# Shaping an antibody Fv against a bacterial GxxExxY protein

The target is a bacterial GxxExxY protein, or possibly one domain of it: MLESVYEEALAWELSEAGLRVERQKAVPILYKENVLATPLKLDLLLNGLVIVECKATSKYNDIFAAQCLTYLRLINLKLGIVVNFGERMVKDGFHRVVNGL

The starting binder is an antibody Fv: VH: DVQLQESGPSLVKPSQTLSLTCSVTGDSISSDDWSWIRKFPGNRLEYMGYVNYFGHGHYNPSLKSRISITRDTSKNQYYLDLNSVTTEDTATYYCANGGLEYWGQGTLVTVSA VL: DIVLTQSPATLSVTPGNSVSLSCRASQSISNFLHWYQQKSHESPRLLIKYIFVRESGIPSRFRGRGRGTRFRLSINSVETEDFGMYFCQQSHGASDTFGGGTKLEIK

Predicted complex (target, then binder):
Amino acid sequence: MLESVYEEALAWELSEAGLRVERQKAVPILYKENVLATPLKLDLLLNGLVIVECKATSKYNDIFAAQCLTYLRLINLKLGIVVNFGERMVKDGFHRVVNGL
Amino acid sequence: DVQLQESGPSLVKPSQTLSLTCSVTGDSISSDDWSWIRKFPGNRLEYMGYVNYFGHGHYNPSLKSRISITRDTSKNQYYLDLNSVTTEDTATYYCANGGLEYWGQGTLVTVSA
Amino acid sequence: DIVLTQSPATLSVTPGNSVSLSCRASQSISNFLHWYQQKSHESPRLLIKYIFVRESGIPSRFRGRGRGTRFRLSINSVETEDFGMYFCQQSHGASDTFGGGTKLEIK
Repeated sequence: MLESVYEEALAWELSEAGLRVERQKAVPILYKENVLATPLKLDLLLNGLVIVECKATSKYNDIFAAQCLTYLRLINLKLGIVVNFGERMVKDGFHRVVNGL
Repeated sequence: DVQLQESGPSLVKPSQTLSLTCSVTGDSISSDDWSWIRKFPGNRLEYMGYVNYFGHGHYNPSLKSRISITRDTSKNQYYLDLNSVTTEDTATYYCANGGLEYWGQGTLVTVSA
Repeated sequence: DIVLTQSPATLSVTPGNSVSLSCRASQSISNFLHWYQQKSHESPRLLIKYIFVRESGIPSRFRGRGRGTRFRLSINSVETEDFGMYFCQQSHGASDTFGGGTKLEIK
């Protein structure tokens, strides 16, 4: 099953629940008042506040959380969620990532 | 290139529903989110809300009880309905895409008895 | 809601001089601050997204800067075509808001 199918289904449900959902959001990276050439591409951005990164792998990898934390720091957001659709139980696929606390 | 055009009445009586249409050309409305913004006399801008990629409406809380934003992908149009208008709703109404990159020309709507 | 306060309300400048317009947010809005220009009888035009990323076709004399709650739009060597209204806008949180605007006019 493609990650994009799972991502779209999640986006639909979150939007129906009333959240502002932006998909495949390109956000410029700001470094020392310069724009780096390659923007961040976020799978989902919720209410302009929460990053959601979608994976469809059989095994969660801690690098996903480290990567999400890097994104949060680069664009100064506090909360991210890594969702792995490859997990057996839906709840087991959700991994919170917190920046700065 | 994407172009947007507002249409609808220029005069609406108090307590009526203000209904506007935005016609979009140069792209399919099913591929983006679509917004309504208004500019009051005195140059204050207010973001009213949008209809998203899935057809779900999301609204400014200050308008939530009165506003509906919907779309018709077969006509490539989306709509604003604002209920129970008062003279304070007199403004220039703009349609725009979700990123506010492309704007219509704006249409002045006056609410007057 | 997040309130954006722009100052000054009016800024008079002689073409060729440089100006700086201020936008202050009531709380941190991360990088989600954008700038628009609106000339008389025209629709708003997006100039800069995410504090300082110029949109395609926007002259390099327009520069944004800031962080957190304090943001500025600079216009180096103002040209006659630059006169008009300037608005900041934030897209942080559930609903966008706009600043009250700064009118840039000829001195």

The target site combines a helical face (E8 to E16), a charged stretch (R20 to R23), a loop (P28 to V35) and a hydrophobic patch (L45, L49, L77). Binder residues are marked HC or LC for heavy or light chain, and unmarked residues are the target's. Numbering is sequential along each chain.

All structures and binding outcomes here are computed predictions, and none has been measured. Each candidate is made from the best design so far, the incumbent, and replaces it only by ranking higher.

## HC H56R

Q: HC H56 rests against W12, S15 and E16, hydrogen-bonding to S15 and the E16 backbone. How does arginine fare?

A: Predicted affinity decreases. Arginine forms a salt bridge with E16 and bonds to the S15 and E16 backbones, but these may not repay the lost packing on W12 and S15.

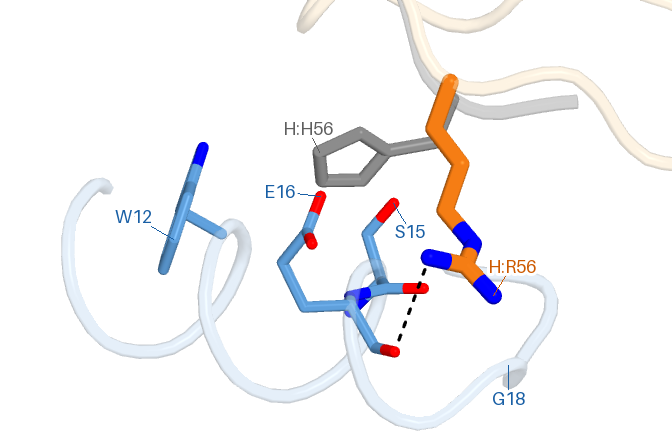
HC H56R beside W12, S15 and E16, with the old side chain gray, the new one orange and target residues blue. Each close-up shows one of several predicted models, with close polar atoms joined by dashes; the discussion ignores those that don't recur across predictions.

## LC F32S

Q: LC F32 lies against L45 and L77. What happens with serine?

A: The candidate ranks lower, and its placement on the target is uncertain. A small polar side chain probably cannot cover these leucines as the ring does.

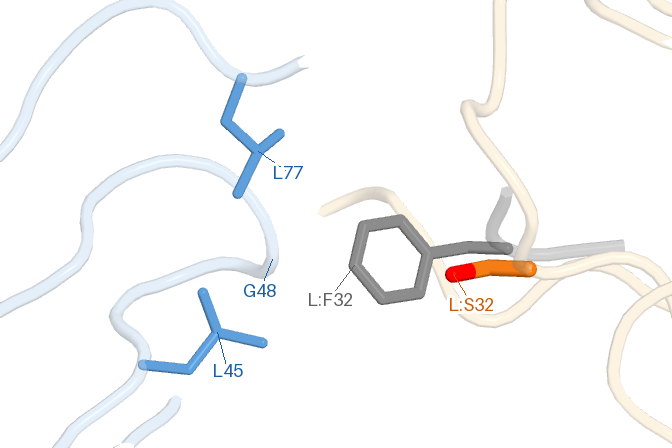
LC F32S with L45, G48 and L77.

## HC Y53F

Q: HC Y53 only grazes E8 and R23. Does removing its hydroxyl matter?

A: Predicted affinity is about the same. Phenylalanine settles against R23, and the hydroxyl seems to contribute little in this setting.

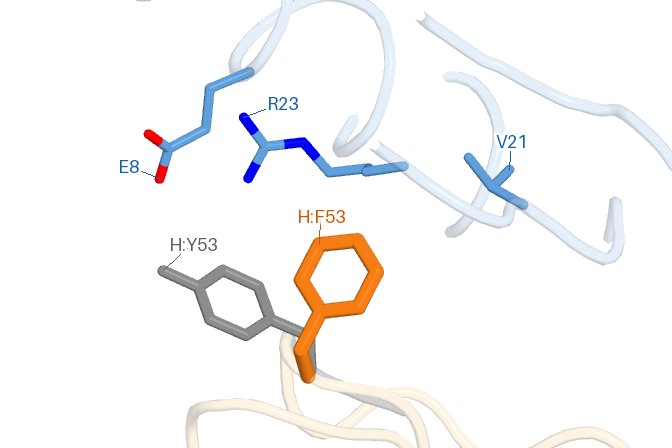
HC Y53F near E8, V21 and R23.

## LC N31K

Q: LC N31 touches L30. What does the longer, positive lysine do?

A: The ranking hardly moves. Lysine reaches V27 and I75 instead, and LC Y50 gains packing on K25, while HC Y50 leaves R20 and LC F52 leaves E33. Gains and losses may cancel.

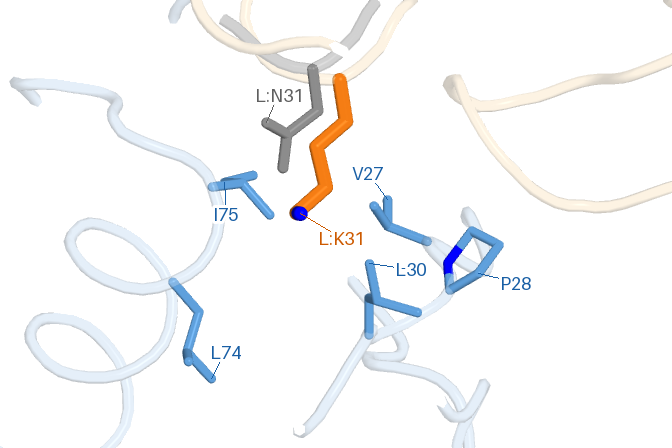
LC N31K among V27, L30 and I75.

## LC N31P + LC S91A

Q: LC N31 contacts L30, while LC S91 brushes R20 and G48. What follows from proline and alanine?

A: The candidate is predicted to bind about as well. Both new residues merely skim the target. Hydrogen bonds from LC S30 to the I75 backbone and LC H92 to the G48 backbone disappear at no evident net cost.

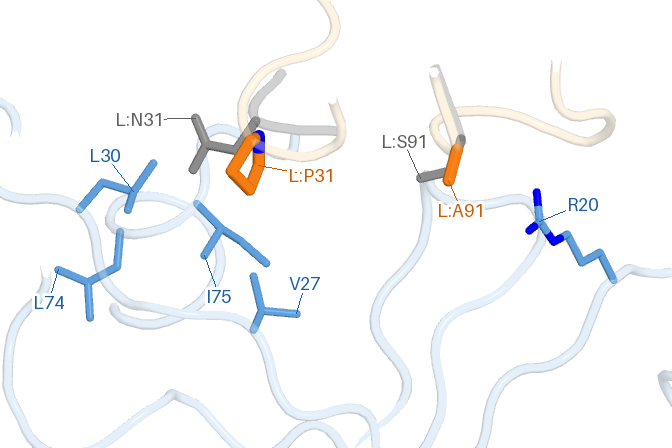
LC N31P + LC S91A with R20, V27, L30 and I75.

## LC V53A + LC D96P

Q: LC V53 sits on P28, and LC D96 forms a salt bridge with R20. How do alanine and proline compare?

A: They rank about level with the incumbent. Alanine still meets P28, but the salt bridge goes, as do the LC S30 bond to I75 and some packing on L30 and E33. A new bond from the LC A94 backbone to R20 may compensate.

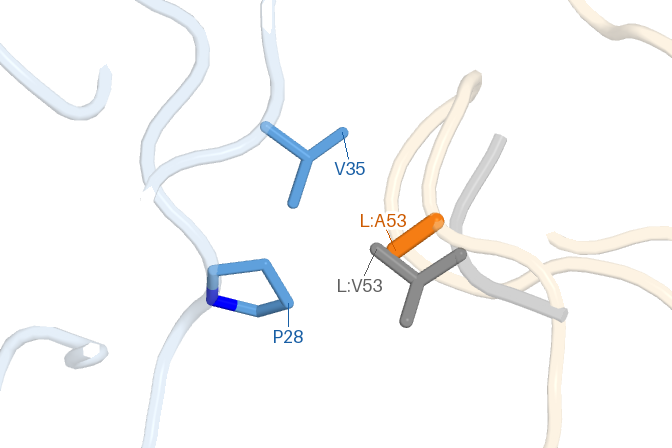
LC V53A beside P28 and V35.

## HC D33E

Q: HC D33 has no lasting contact with the target. Does a longer acid change anything?

A: Predicted affinity stays roughly where it is. Glutamate just reaches V21, apparently too lightly to matter.

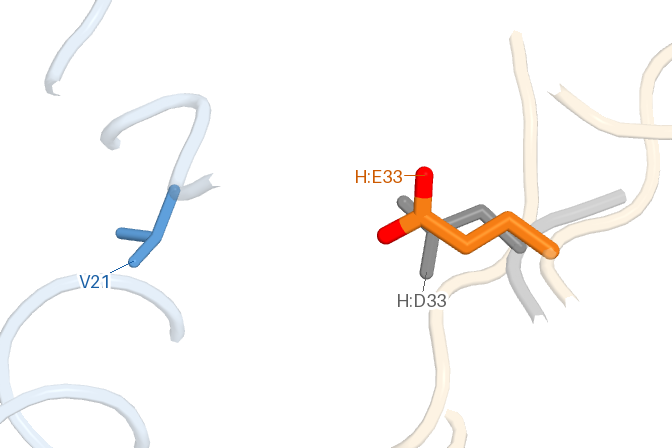
HC D33E near V21.

## LC F52R

Q: LC F52 lies along L30, E33, N34 and V35. How does this loop receive arginine?

A: Predicted affinity increases, and the candidate becomes the incumbent. Arginine keeps the packing on L30 and E33, adding a salt bridge with E33 and a hydrogen bond to the K32 backbone. Its hydrocarbon stem likely stands in for the ring while its tip serves the loop's polar groups.

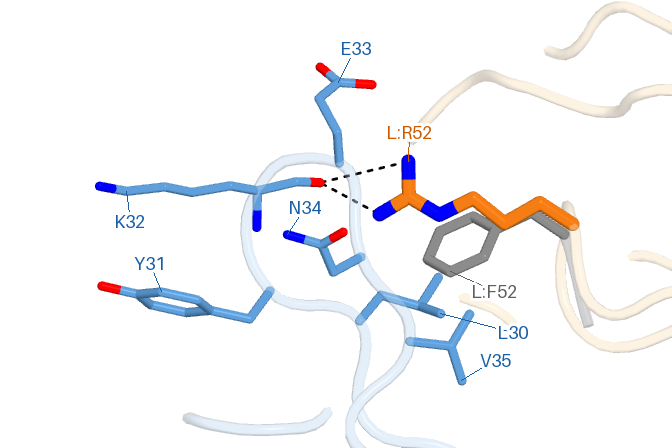
LC F52R against the loop from L30 to V35.

## LC G93D

Q: In the incumbent, the LC G93 backbone hydrogen-bonds to R20. What if aspartate takes its place?

A: This candidate is predicted to bind more weakly. The bond is lost, and aspartate only grazes R20 and N47, forming no salt bridge. Glycine's small size or flexibility may be what lets the backbone approach.

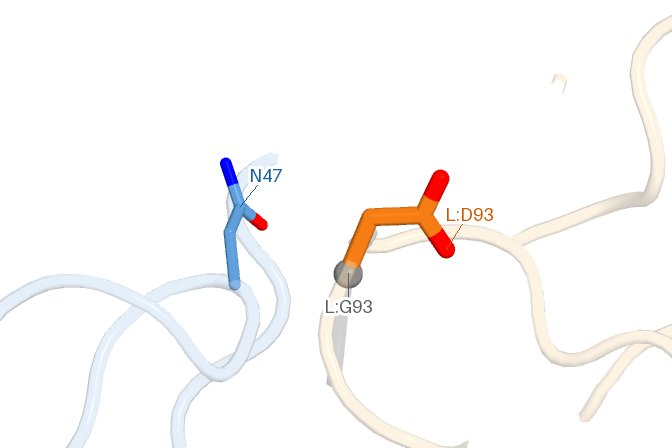
LC G93D beside N47.

## HC D33Y

Q: HC D33 still lacks a steady partner. What does tyrosine do there?

A: It ranks higher and is carried forward. Tyrosine packs against E22 and hydrogen-bonds to it, plausibly because it has reach without the negative charge of either acid.

Elsewhere, HC Y53 bonds to the R23 backbone, and the backbones of LC S91 and LC G93 bond to R20 and N47 respectively. The contacts of LC S30 with I75, LC Y50 with K25 and LC A94 with N47 lapse.

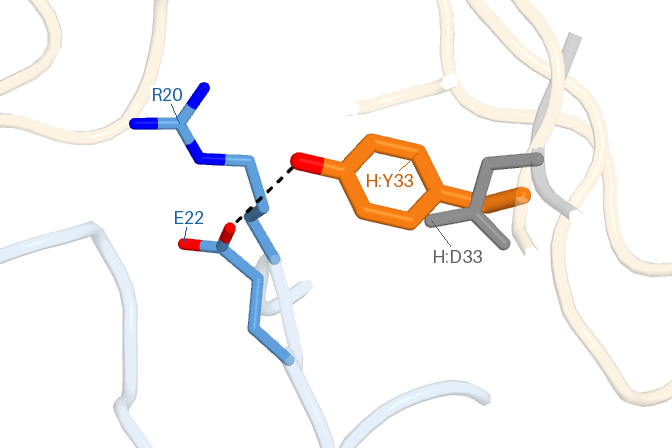
HC D33Y with R20 and E22.

## LC Y50V

Q: LC Y50 covers V27 and P28. How does the smaller, hydrophobic valine fare?

A: Predicted affinity decreases sharply, and no reliable bound arrangement emerges. Valine is probably too short to replace the ring's broad surface.

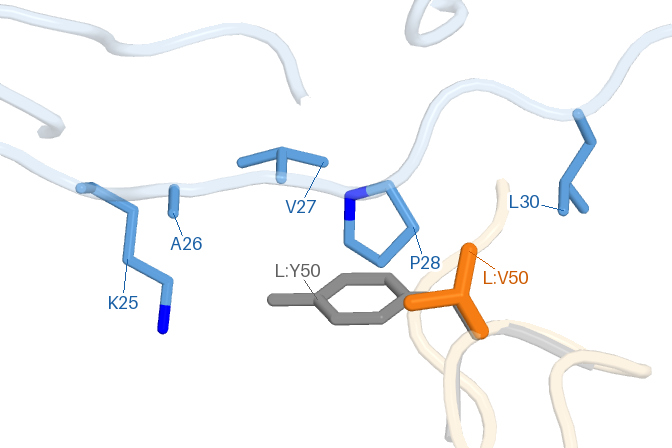
LC Y50V near K25, V27 and P28.

## HC H56R + LC S91D

Q: HC H56 contacts W12 and bonds to S15 and E16, while the LC S91 backbone bonds to R20. What do arginine and aspartate do together?

A: The candidate is predicted to bind better, and both substitutions join the incumbent. Arginine forms a salt bridge with E16, yet aspartate sits near the like-charged E22, and LC G93 loses its bond to R20. These contacts do not readily explain the gain. Arginine alone ranks lower in an earlier background and aspartate is untested alone, so neither can take the credit.

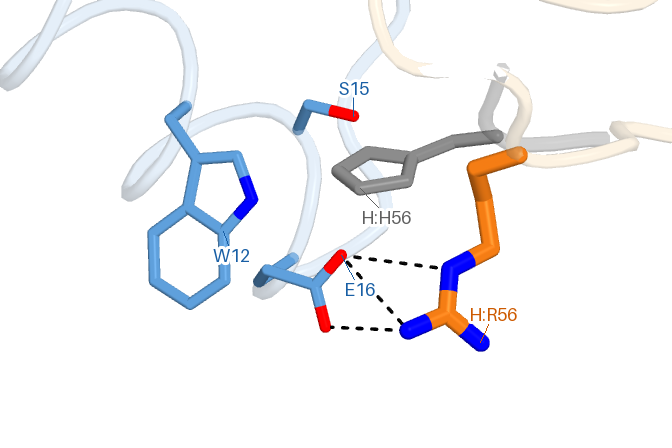
HC H56R with W12, S15 and E16.

## HC F54L + LC F32Q

Q: HC F54 nestles among E8, A11, W12 and S15, and LC F32 covers L45 and L77. What happens with leucine and glutamine?

A: The candidate ranks far lower and cannot be placed with confidence. Lost aromatic packing is a likely cause, though each substitution's share is unknown.

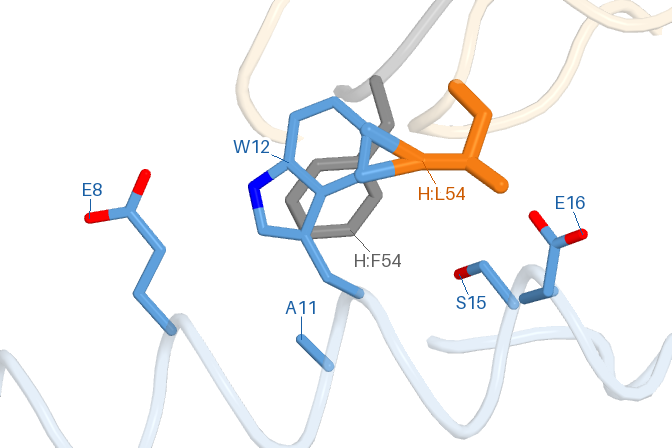
HC F54L beside E8, A11, W12 and S15.

## LC H92Y + LC G93E

Q: LC H92 touches L49 and bonds to the G48 backbone, while LC G93 pairs backbone to backbone with N47. How do tyrosine and glutamate compare?

A: Binding is predicted to be much worse, and the modelled complex is too uncertain to read. Larger side chains may disrupt this close backbone fit.

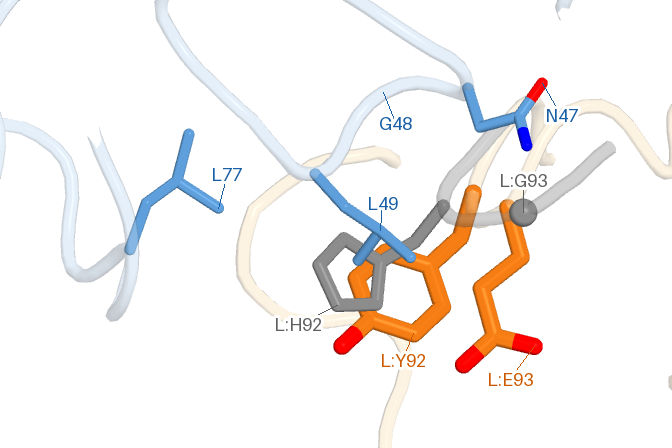
LC H92Y + LC G93E with N47, G48 and L49.

## LC R52N + LC G93R

Q: LC R52 now lies on L30 and E33 and bonds to the K32 and N34 backbones, while LC G93 pairs with N47. What follows from asparagine and arginine?

A: Predicted affinity decreases steeply, leaving no trustworthy pose. Asparagine may fall short of the loop, and arginine may crowd N47, but the effects cannot be separated.

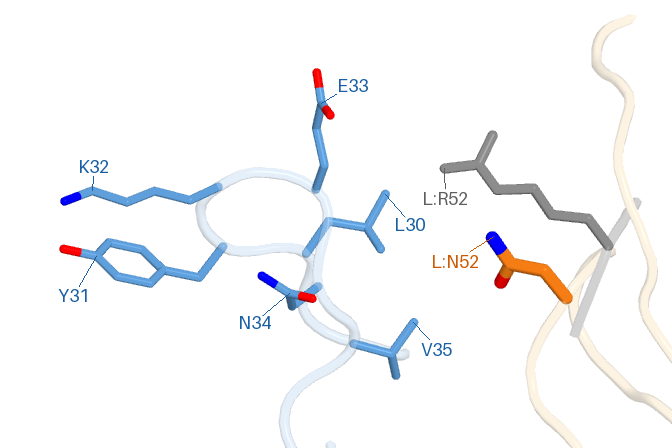
LC R52N near L30, K32, E33 and N34.

## HC N52D + LC R52K

Q: HC N52 hydrogen-bonds to S15, and LC R52 holds the loop between L30 and N34. What do aspartate and lysine change?

A: The ranking is essentially unchanged. Aspartate keeps the S15 bond, and HC R56 gains one there. Lysine touches L30 and forms a salt bridge with E33, perhaps offsetting the lost backbone bonds.

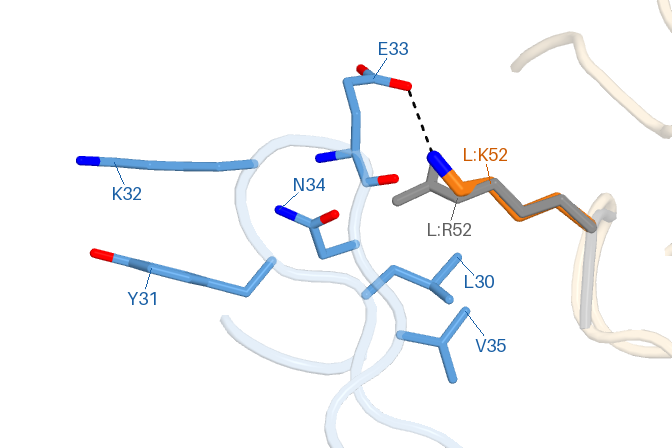
LC R52K beside L30, K32, E33 and N34.

## LC R52F

Q: LC R52 combines packing on L30 and E33 with bonds to the K32 and N34 backbones. What if phenylalanine returns?

A: The candidate is predicted to bind more weakly. The ring keeps the packing but cannot make those bonds, and HC N52 loses its bond to S15. The loop again appears to reward polar contacts on top of packing.

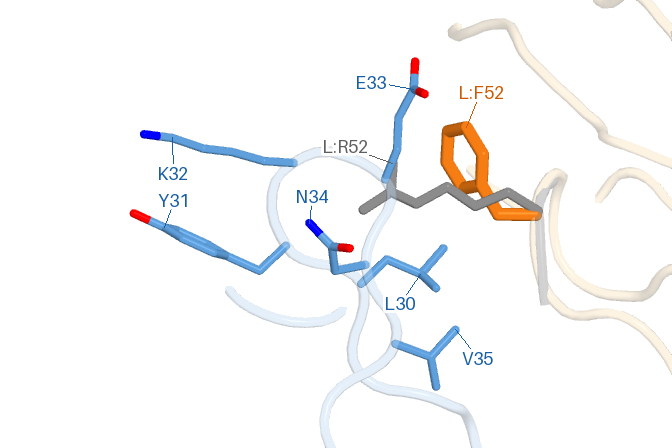
LC R52F along the loop from L30 to V35.

## LC V53A + LC D96P

Q: LC V53 now touches P28 and V35, and LC D96 retains its salt bridge with R20. How do alanine and proline fare in this incumbent?

A: The candidate is predicted to bind more tightly, and both substitutions are kept. Alanine preserves the packing, while proline scarcely reaches R20 and HC N52 loses its S15 bond. The backbones of LC D91, LC G93 and LC A94 all gain bonds to R20. The pair may favor a loop shape that cradles R20, and its earlier neutral result suggests that this depends on the intervening substitutions.

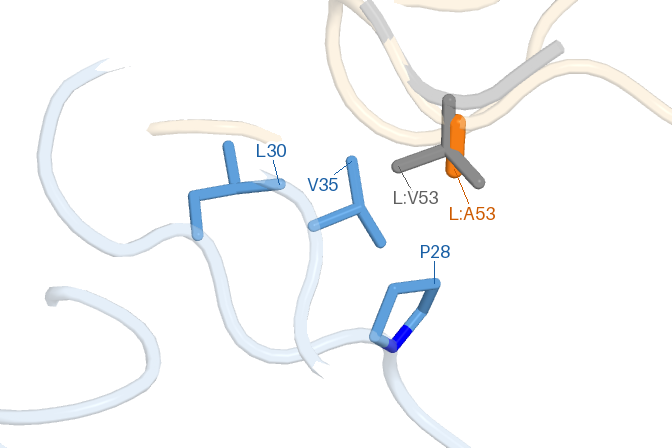
LC V53A with P28, L30 and V35.

## HC D33Y + HC H56R + LC F52R + LC V53A + LC S91D + LC D96P

The best design overall carries these substitutions: VH: DVQLQESGPSLVKPSQTLSLTCSVTGDSISSDYWSWIRKFPGNRLEYMGYVNYFGRGHYNPSLKSRISITRDTSKNQYYLDLNSVTTEDTATYYCANGGLEYWGQGTLVTVSA VL: DIVLTQSPATLSVTPGNSVSLSCRASQSISNFLHWYQQKSHESPRLLIKYIRARESGIPSRFRGRGRGTRFRLSINSVETEDFGMYFCQQDHGASPTFGGGTKLEIK

It ranks far higher than the start, and its interface is predicted with confidence.

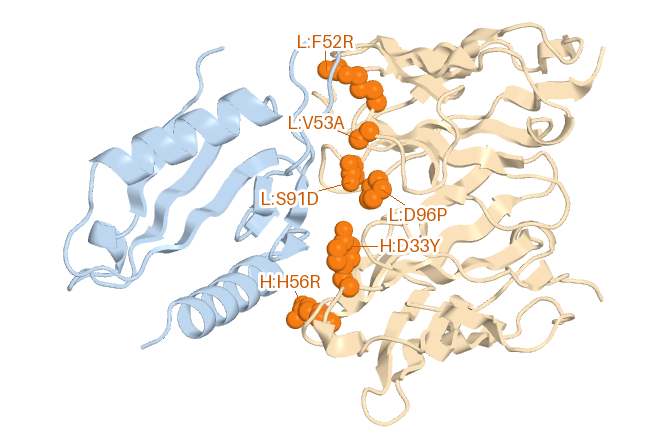
The whole final complex, with the target pale blue, the binder pale orange and side chains that differ from the start as orange spheres.

## What the target wants

The predictions favor aromatic rings at LC 32, over L45 and L77, and at LC 50, over V27 and P28. HC F54 on the helix and LC H92 beside L49 also look worth keeping, although each is changed only in a pair.

They favor long side chains that both pack and hydrogen-bond: tyrosine at HC 33 for E22, and arginine at LC 52 for the loop around E33, where lysine may also serve. Near R20 and N47, the binder's backbone does much of the work, and glycine is preferred at LC 93.

The changes to avoid are shrinking the rings at LC 32 and LC 50, placing charged side chains at LC 93, and removing the polar tip at LC 52. HC H56R + LC S91D and LC V53A + LC D96P are supported only as pairs, in the backgrounds where they rank higher.